Contacts between an antibody and a YugN family protein

The starting design is an antibody Fv that sits against a YugN family protein from Sporosarcina, holding it mainly through the heavy chain. All structures and binding effects described here come from computation, not measurement.

Target, possibly one domain of the protein: MDFINTGLEDISVTFPIAKEVAAKYDLVLAGQWDYERVTFDKKYTVAEGIYYLRVYAITPGGDIGSNDAVLEFITPQLGKHYYPHGVEYGEDEFYPPFVVNDCKKTIAAFVKDLQAVNLK

Starting design, numbered sequentially along each chain: VH: QVQLQQSGPEVVKPGASVKMSCKASGYSITEVAMHWVRQKPGQGLDWIGYIDLKNALIDYDEKFKGKATLTSDTSTSTAYMELSSLRSEDTAVYYCARDGDYSPDEGGFHYWGQGTLVTVSS VL: DIVMTQSPDSLAVSLGERVTMNCKSSQSLFLSRYNKNALAWYQQKPGQSPKLLIYWASTRASGVPDRFSGSGSGTDFTLTISSVQAEDVAVYYCQQLQLPLTFGGGTKLEIK

Folding the sequences together gives this model.
């Protein structure tokens, strides 16, 4: 499930600021990141299974790991984790309504806080 | 053939940190998740956490959050676990273990490292 | 977390005897997506790493002798050794395969 028109794609902030603000909303740094890309995850463990809200960011400078790295966000996703296979993001997957609603609130709050420090 | 070769034993004082390694051969660490398991002397097995590079996932059992840090170096095919703020109760053998083959799907830990003994003594 | 309970804690048998050991989970391990139970069995001999015996509750791992079999579903599972051999002296662990992964406390098998 993709979350479009959130305003997140209009945001540019430094990596340390993004990480600090993300932590307020339980968006934590995902597994491996590279010099160009990072993911922030919010994990939902519910009766229907394990779900991740995944907020993706890239740096045009390829400098993830630097305190000066400037992040640009792309469309975040909600997916269901089918351990050990992977995460499914398809529209035909079942997403509990209360999880979807919490994702929308989380993204909106994250965007609102980031707009106060937006470099754009 | 799949092999997991772990780093040698460590003897450290309380409060120290250790970083142990698990070198993988015979497969790509970017395709199959790596798990870590603790076994205290004379006791059973405790799942610590895992890293899944294919899906960019990392997670820990609650009691190891803030204690264990899992990383990987794909250029050397090596997974790492760092344990911080070690206490005597952290004395254990630490295993890396590989998840099953994704094609076909196989549950369970099909391959285990030989274990790394960490001894924390004053 | 899913709690895994093994019984008995230990047993001693004669060579050639049939052995059963049990594993109970606090929640069903049945995964409808795969039509399988997310349970594995491991053997750990003294001084060695664990070795996978059984996965998906009843599928024997490669190279595991036919005398080892797994059965059960839902919350109740059994590992059976049809004719115990001297090399089967070990601790046996069950594991559930849903995150966070959890192990049973083990069953120690000894020869009389």
């Amino acid at each position: 499930m993709d979350f479009i028109n959130t305003g997140l794609e209009d945001i540019s902030v430094t990596f340390p600021i993004a990480k600090e603000v993300a932590a307020k909303y339980d968006l934590v740094l995902a597994g491996q990141w590279d010099y160009e890309r990072v993911t922030f995850d919010k994990k939902y463990t519910v009766a229907e299974g394990i779900y991740y809200l995944r907020v993706y960011a890239i740096t045009p400078g390829g400098d993830i790991g630097s305190n000066d790295a400037v992040l640009e966000f792309i469309t975040p996703q909600l997916g269901k984790h089918y351990y050990p296979h992977g995460v499914e993001y398809g529209e035909d997957e079942f997403y509990p309504p209360f999880v979807v609603n919490d994702c929308k609130k989380t993204i909106a709050a994250f965007v609102k806080d980031l707009q106060a420090v937006n470099l754009k | 053939q799949v092999q997991l070769q772990q780093s040698g034993p460590e003897v450290v004082k309380p409060g120290a940190s250790v970083k142990m390694s698990c070198k993988a051969s015979g497969y790509s660490i970017t395709e199959v998740a790596m798990h870590w398991v603790r076994q205290k002397p004379g006791q059973g097995l405790d799942w610590i956490g895992y890293i899944d590079l294919k899906n960019a996932l990392i997670d820990y059992d609650e009691k190891f959050k803030g204690k264990a840090t899992l990383t990987s170096d794909t250029s050397t095919s090596t997974a790492y676990m760092e344990l911080s703020s070690l206490r005597s109760e952290d004395t254990a053998v630490y295993y890396c273990a590989r998840d099953g083959d994704y094609s076909p799907d196989e549950g369970g830990f099909h391959y285990w490292g030989q274990g790394t003994l960490v001894t924390v003594s004053s | 977390d899913i709690v895994m309970t093994q019984s008995p804690d230990s047993l001693a048998v004669s060579l050639g005897e049939r052995v059963t050991m049990n594993c109970k989970s606090s929640q069903s391990l049945f995964l409808s997506r795969y039509n399988k139970n997310a349970l594995a069995w491991y053997q750990q001999k003294p001084g060695q790493s664990p070795k996978l015996l059984i996965y998906w509750a009843s599928t024997r791992a490669s190279g595991v002798p036919d005398r080892f079999s797994g059965s059960g579903s839902g919350t109740d599972f059994t590992l059976t050794i049809s004719s115990v051999q001297a090399e089967d002296v070990a601790v046996y662990y069950c594991q559930q395969l849903q995150l966070p992964l959890t192990f049973g406390g083990g069953t120690k098998l000894e020869i009389k």

Tyr83, in a target loop, is surrounded by heavy-chain His35, Tyr50 and Asp99 and light-chain Leu99 and Leu101. CDR-H2 runs along target Gly31 and Gln32 and reaches Lys43, Tyr52, Arg54 and His81, while CDR-L1 meets Tyr82 and His85.

The first mutant has isoleucine in place of heavy-chain Asp99, a CDR-H3 residue that hydrogen-bonds to target Tyr83. It is less likely to bind, by the model, and has no reliable placement. Isoleucine cannot form that side-chain bond, which may explain the loss.

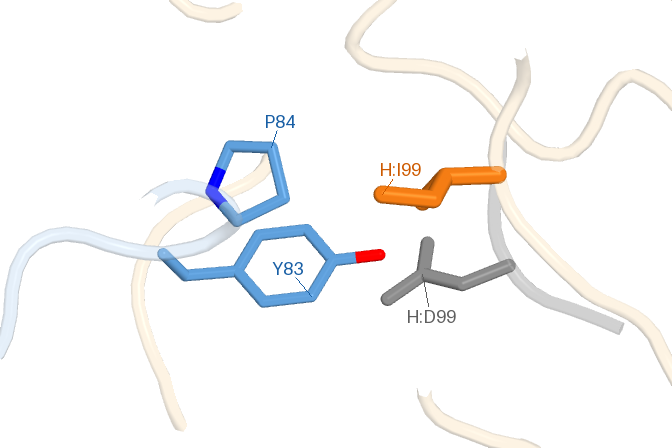
Isoleucine in place of heavy-chain Asp99 near target Tyr83 and Pro84, with the old side chain gray, the new one orange and target residues blue. Throughout, dashed lines are the polar contacts of just the one model drawn; the description keeps to bonds found in a majority of the models.

Phenylalanine in place of the same Asp99 is also disfavored by the calculation, and its pose is uncertain. An aromatic ring seems a poor substitute for a polar partner to the target tyrosine, so the starting design stands.

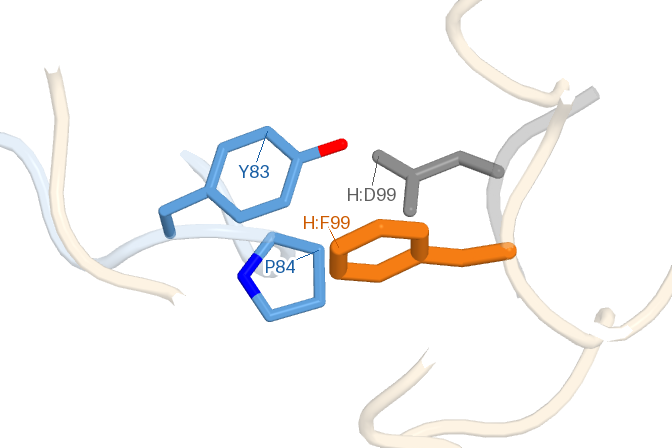
Phenylalanine in place of heavy-chain Asp99, with target Tyr83 and Pro84.

Farther along CDR-H3, a mutant puts leucine in place of heavy-chain Gly107, which has no lasting contact with the target. The mutation is predicted to boost binding greatly and is carried forward. Leucine rests against target Pro84, probably covering nonpolar surface that glycine could not reach.

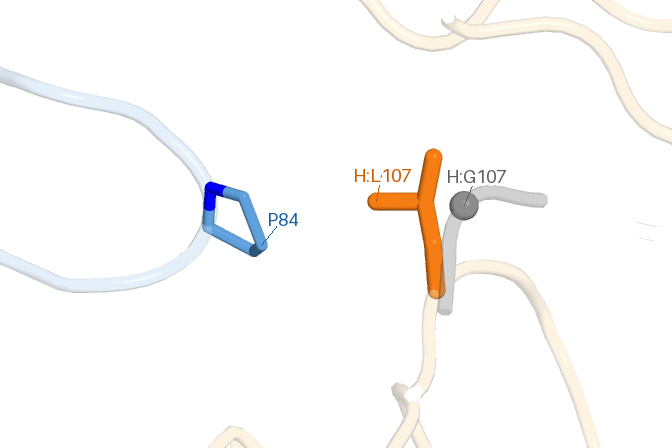
Leucine in place of heavy-chain Gly107, with target Pro84.

Next comes phenylalanine in place of light-chain Leu101, which lies in CDR-L3 against target Tyr83. The calculation favors it, making this the best design so far. Phenylalanine keeps the contact, and heavy-chain Leu107 now touches Tyr83 too, suggesting a snugger enclosure around the ring.

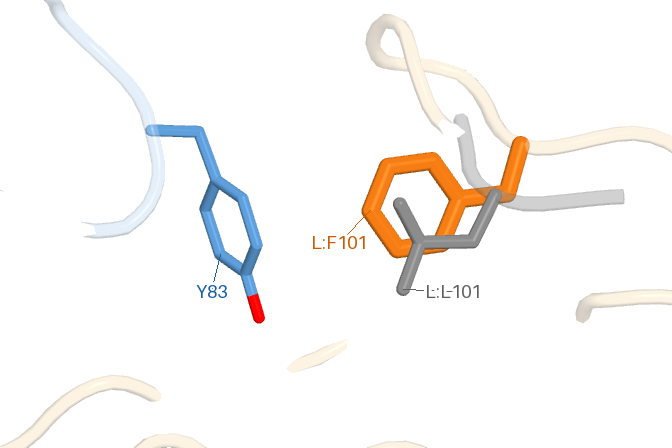
Phenylalanine in place of light-chain Leu101, with target Tyr83.

Another mutant has glutamate in place of heavy-chain Asp99, which at this stage both touches and hydrogen-bonds to target Tyr83. Predicted binding is essentially unchanged, and aspartate stays. Glutamate preserves both interactions, although heavy-chain Leu107 loses touch with Tyr83. The site apparently accepts a carboxylate at either length.

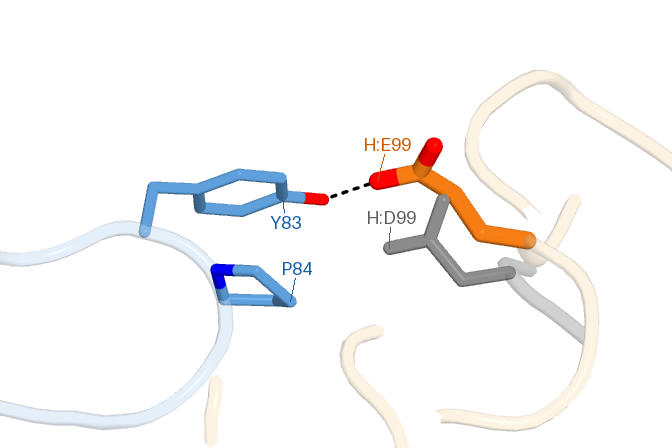
Glutamate in place of heavy-chain Asp99, with target Tyr83 and Pro84.

In CDR-H2, lysine in place of heavy-chain Asp59 alters the residue that leans on target Lys43 and forms a salt bridge with it. This mutant is far less likely to bind, by the model, and no dependable pose emerges. The reversal presumably trades attraction for repulsion between positive charges.

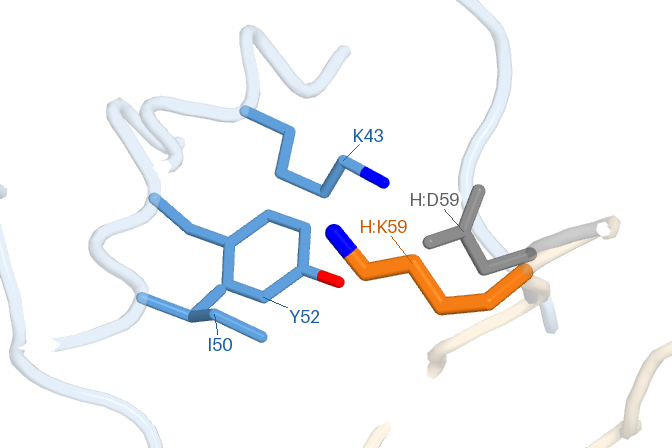
Lysine in place of heavy-chain Asp59, overlaid on the earlier pose with target Lys43, Ile50 and Tyr52.

A double mutant carries phenylalanine in place of heavy-chain Tyr50, which contacts target Tyr83, and glutamate in place of heavy-chain Leu57, which lies against target Tyr52, His81 and Val87. The calculation strongly disfavors the pair and cannot place the antibody with confidence. Burying a charge on a largely nonpolar patch could be costly, but so could losing the tyrosine hydroxyl, and the effects cannot be separated.

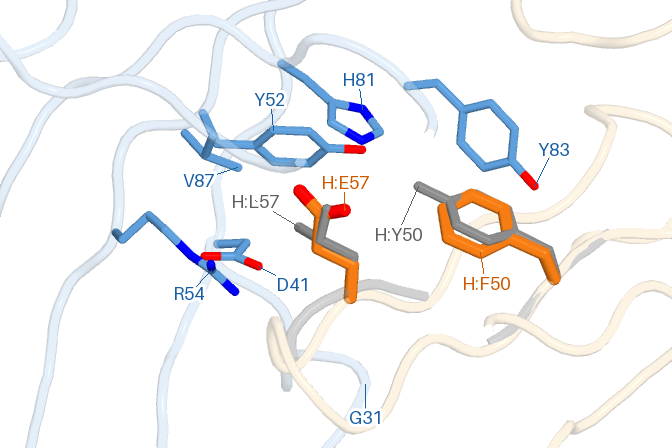
Phenylalanine in place of heavy-chain Tyr50 and glutamate in place of heavy-chain Leu57, overlaid on the earlier pose with target residues including Tyr52, His81, Tyr83 and Val87.

Lysine in place of heavy-chain Tyr50, on its own, changes that same neighbor of target Tyr83. It is predicted to diminish binding sharply, leaving the pose in doubt. A flexible, charged side chain probably cannot provide the flat wall that tyrosine offers.

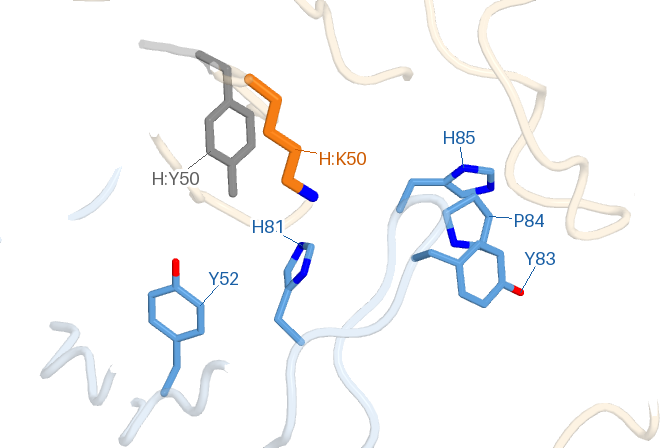
Lysine in place of heavy-chain Tyr50, with target Tyr52, His81 and Tyr83.

The next mutant combines tyrosine in place of heavy-chain Ile51, which only grazes target Gly31, with histidine in place of heavy-chain Leu53, which contacts target Gln32. It is more likely to bind, by the model, and becomes the best design so far. Tyr51 lies against Gly31 and hydrogen-bonds to the Gln32 backbone, while His53 bonds to the backbone of target Trp33. Heavy-chain Lys54 adds a bond from its own backbone to Trp33, and heavy-chain Ala56 settles against Gly31 and Trp33, though Asp99 sits less closely against Tyr83. Polar rings seem to suit this exposed stretch of target backbone, but neither mutation can be credited alone.

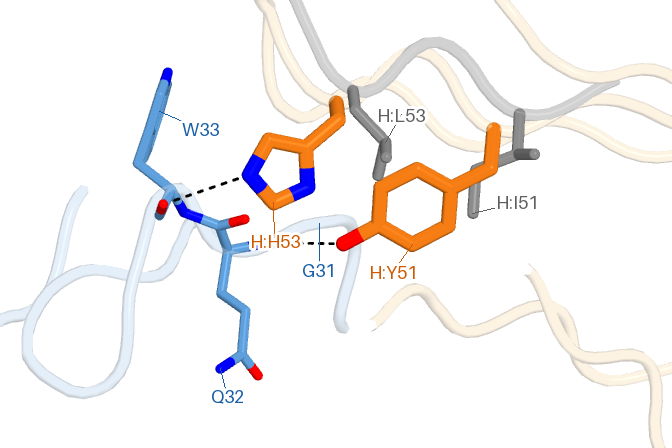
Tyrosine in place of heavy-chain Ile51 and histidine in place of heavy-chain Leu53, with target Gly31, Gln32 and Trp33.

Lysine in place of heavy-chain Asn55 is then paired with glycine in place of heavy-chain Leu107. The asparagine touches target Gly86, bonds to the His85 backbone and uses its own backbone to bond to Arg54; the leucine covers target Tyr83 and Pro84. This combination is heavily disfavored by the calculation and lacks a trustworthy pose. Undoing the earlier leucine gain is a plausible cause, though lysine may contribute.

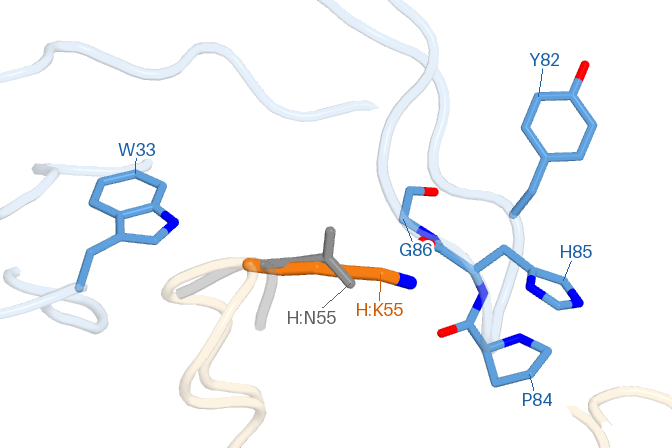
Lysine in place of heavy-chain Asn55, overlaid on the earlier pose with target Pro84, His85 and Gly86.

Glycine in place of heavy-chain Asn55 removes just the side chain beside target His85 and Gly86. The model finds this mutant less likely to bind. The backbone bond to Arg54 survives, but the His85 and Gly86 contacts disappear, as do the His53 bond to Trp33 and the hold of heavy-chain Tyr102 on target Tyr83 and Pro84. Light-chain Arg33 gains a salt bridge to target Glu88, evidently too little to compensate. Asparagine may help seat the surrounding loops.

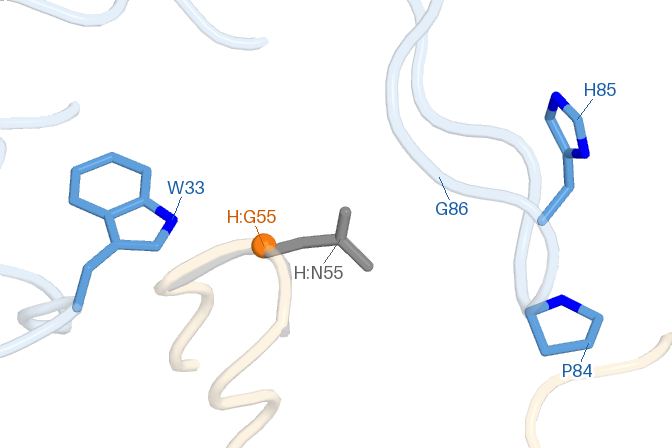
Glycine in place of heavy-chain Asn55, with target Trp33, His85 and Gly86.

Two neighbors of target Tyr83 change together in a mutant with asparagine in place of heavy-chain Asp99, its hydrogen-bond partner, and isoleucine in place of light-chain Leu99, which rests against it. Together they are predicted to diminish binding. Asparagine retains the bond, isoleucine touches both Tyr83 and target Ile50, and the bridge to Glu88 appears again. However, heavy-chain His53 and Asn55 lose their bonds to the target backbone. Either the lost charge or the altered branching might shift the fit.

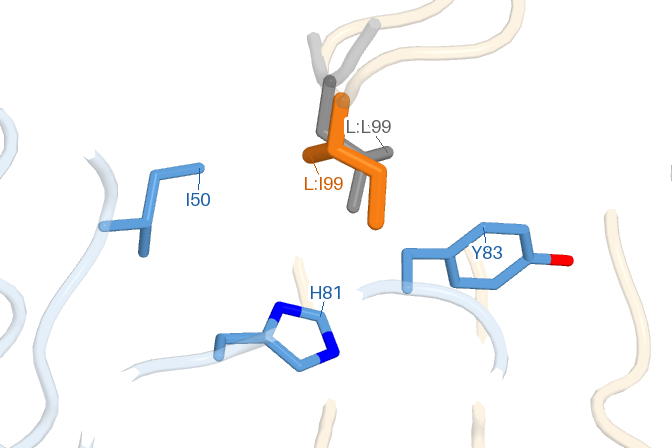
Isoleucine in place of light-chain Leu99, with target Ile50, His81 and Tyr83.

Another pair is serine in place of heavy-chain Asp59, the salt-bridge partner of target Lys43, and proline in place of light-chain Tyr34, which now only brushes target Tyr83, Pro84 and His85. By the model, this mutant is much less likely to bind, and its placement is unresolved. Loss of the salt bridge would fit the earlier result with lysine, but proline could also distort CDR-L1.

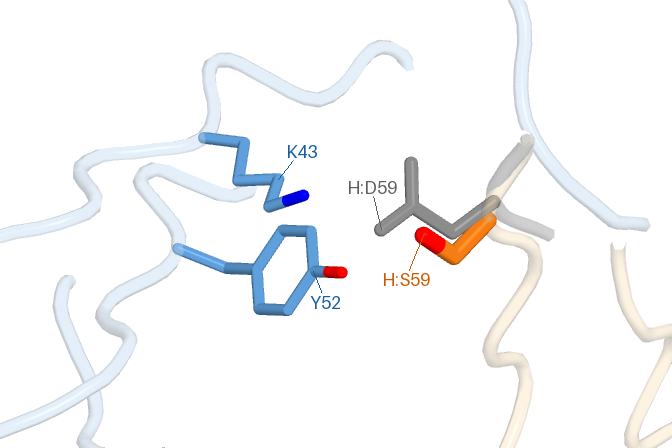
Serine in place of heavy-chain Asp59, overlaid on the earlier pose with target Lys43 and Tyr52.

In CDR-H1, serine in place of heavy-chain His35 changes a residue that both touches and hydrogen-bonds to target Tyr83. The calculation disfavors it. Serine makes no persistent contact, probably because it is too short. Heavy-chain His53 and Asn55 again lose their bonds to the target backbone, while light-chain Arg33 and Tyr34 gain contacts with target Glu88 and Pro84, respectively.

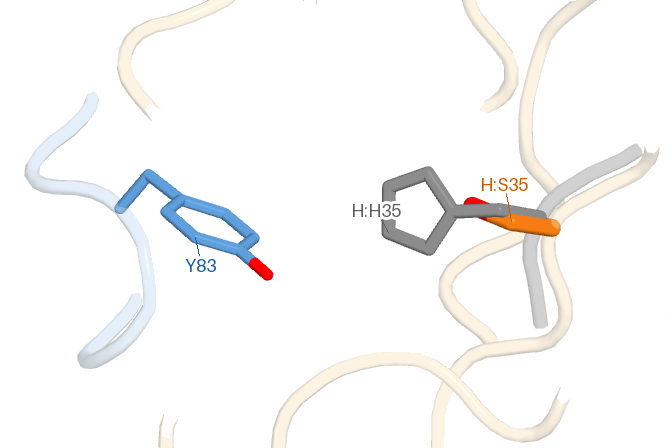
Serine in place of heavy-chain His35, with target Tyr83.

Tryptophan in place of heavy-chain Leu57 enlarges the side chain nestled among target Tyr52, Arg54, His81 and Val87. A large drop in binding is predicted. Tryptophan keeps these neighbors except Tyr52, but heavy-chain His35 and Tyr50 both let go of target Tyr83. Despite new contacts from CDR-H3 and CDR-L3, the bulky ring appears to push the antibody out of register.

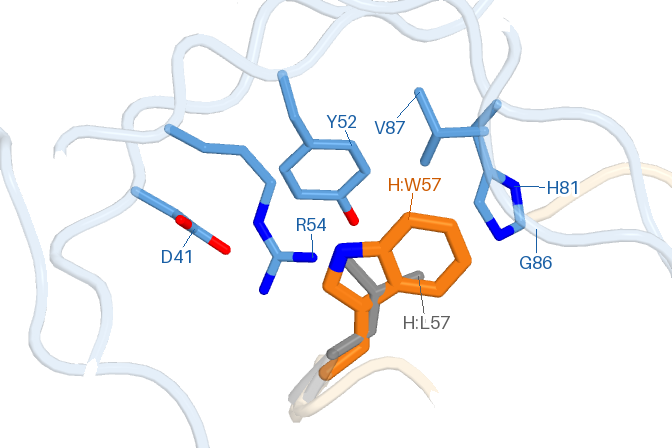
Tryptophan in place of heavy-chain Leu57, with target Tyr52, Arg54, His81 and Val87.

Isoleucine in place of heavy-chain Tyr50 puts an aliphatic side chain where a ring meets target Tyr83. This mutant is strongly disfavored by the calculation. Isoleucine still touches Tyr83, and Asp99 draws closer to it, but heavy-chain Asn55 loses target His85 and Gly86, and heavy-chain Ala56 loses Gln32. The contacts only partly explain so large a decline; tyrosine may also support the shape of CDR-H2.

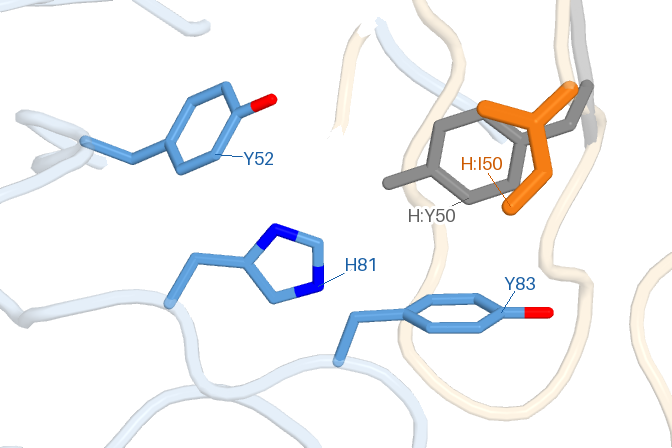
Isoleucine in place of heavy-chain Tyr50, with target Tyr52, His81 and Tyr83.

The best design overall carries heavy-chain Tyr51, His53 and Leu107 and light-chain Phe101. It is far more likely to bind than the starting design, by the model, and its interface is predicted with confidence.

Final design: VH: QVQLQQSGPEVVKPGASVKMSCKASGYSITEVAMHWVRQKPGQGLDWIGYYDHKNALIDYDEKFKGKATLTSDTSTSTAYMELSSLRSEDTAVYYCARDGDYSPDELGFHYWGQGTLVTVSS VL: DIVMTQSPDSLAVSLGERVTMNCKSSQSLFLSRYNKNALAWYQQKPGQSPKLLIYWASTRASGVPDRFSGSGSGTDFTLTISSVQAEDVAVYYCQQLQLPFTFGGGTKLEIK

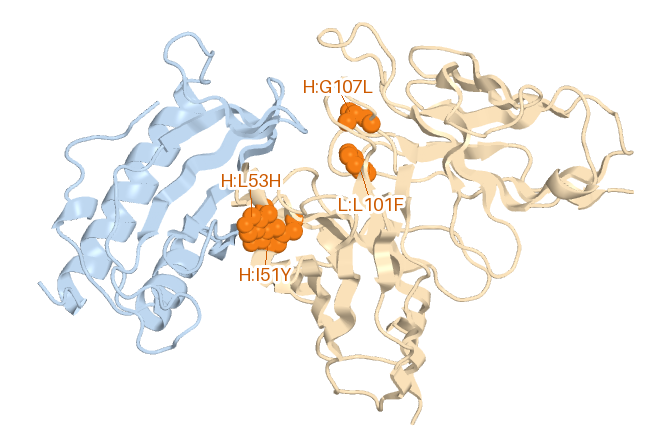
The final complex, with the target pale blue, the antibody pale orange and side chains that differ from the start shown as orange spheres.

For this target, the predictions favor a close enclosure of Tyr83 that mixes polar and nonpolar partners. Heavy-chain His35 and an acidic residue at heavy-chain 99 supply hydrogen bonds. Heavy-chain Tyr50 and light-chain Phe101 supply aromatic walls, and leucine at heavy-chain 107 covers both Tyr83 and the adjacent Pro84.

Along CDR-H2, they favor aspartate at 59 opposite target Lys43, a medium-sized hydrophobic residue at 57 and asparagine at 55. Tyrosine at 51 and histidine at 53 are favored as a pair, bonding to the target backbone at Gln32 and Trp33.

The changes they argue against, all in the heavy chain, are nonpolar residues at 99, a positive charge at 59, tryptophan-sized bulk at 57, small side chains at 35 or 55, and replacing Tyr50. Several disfavored mutants gain contacts elsewhere, so in these predictions a new contact counts for little unless the hold on Tyr83 and the fit of CDR-H2 both survive.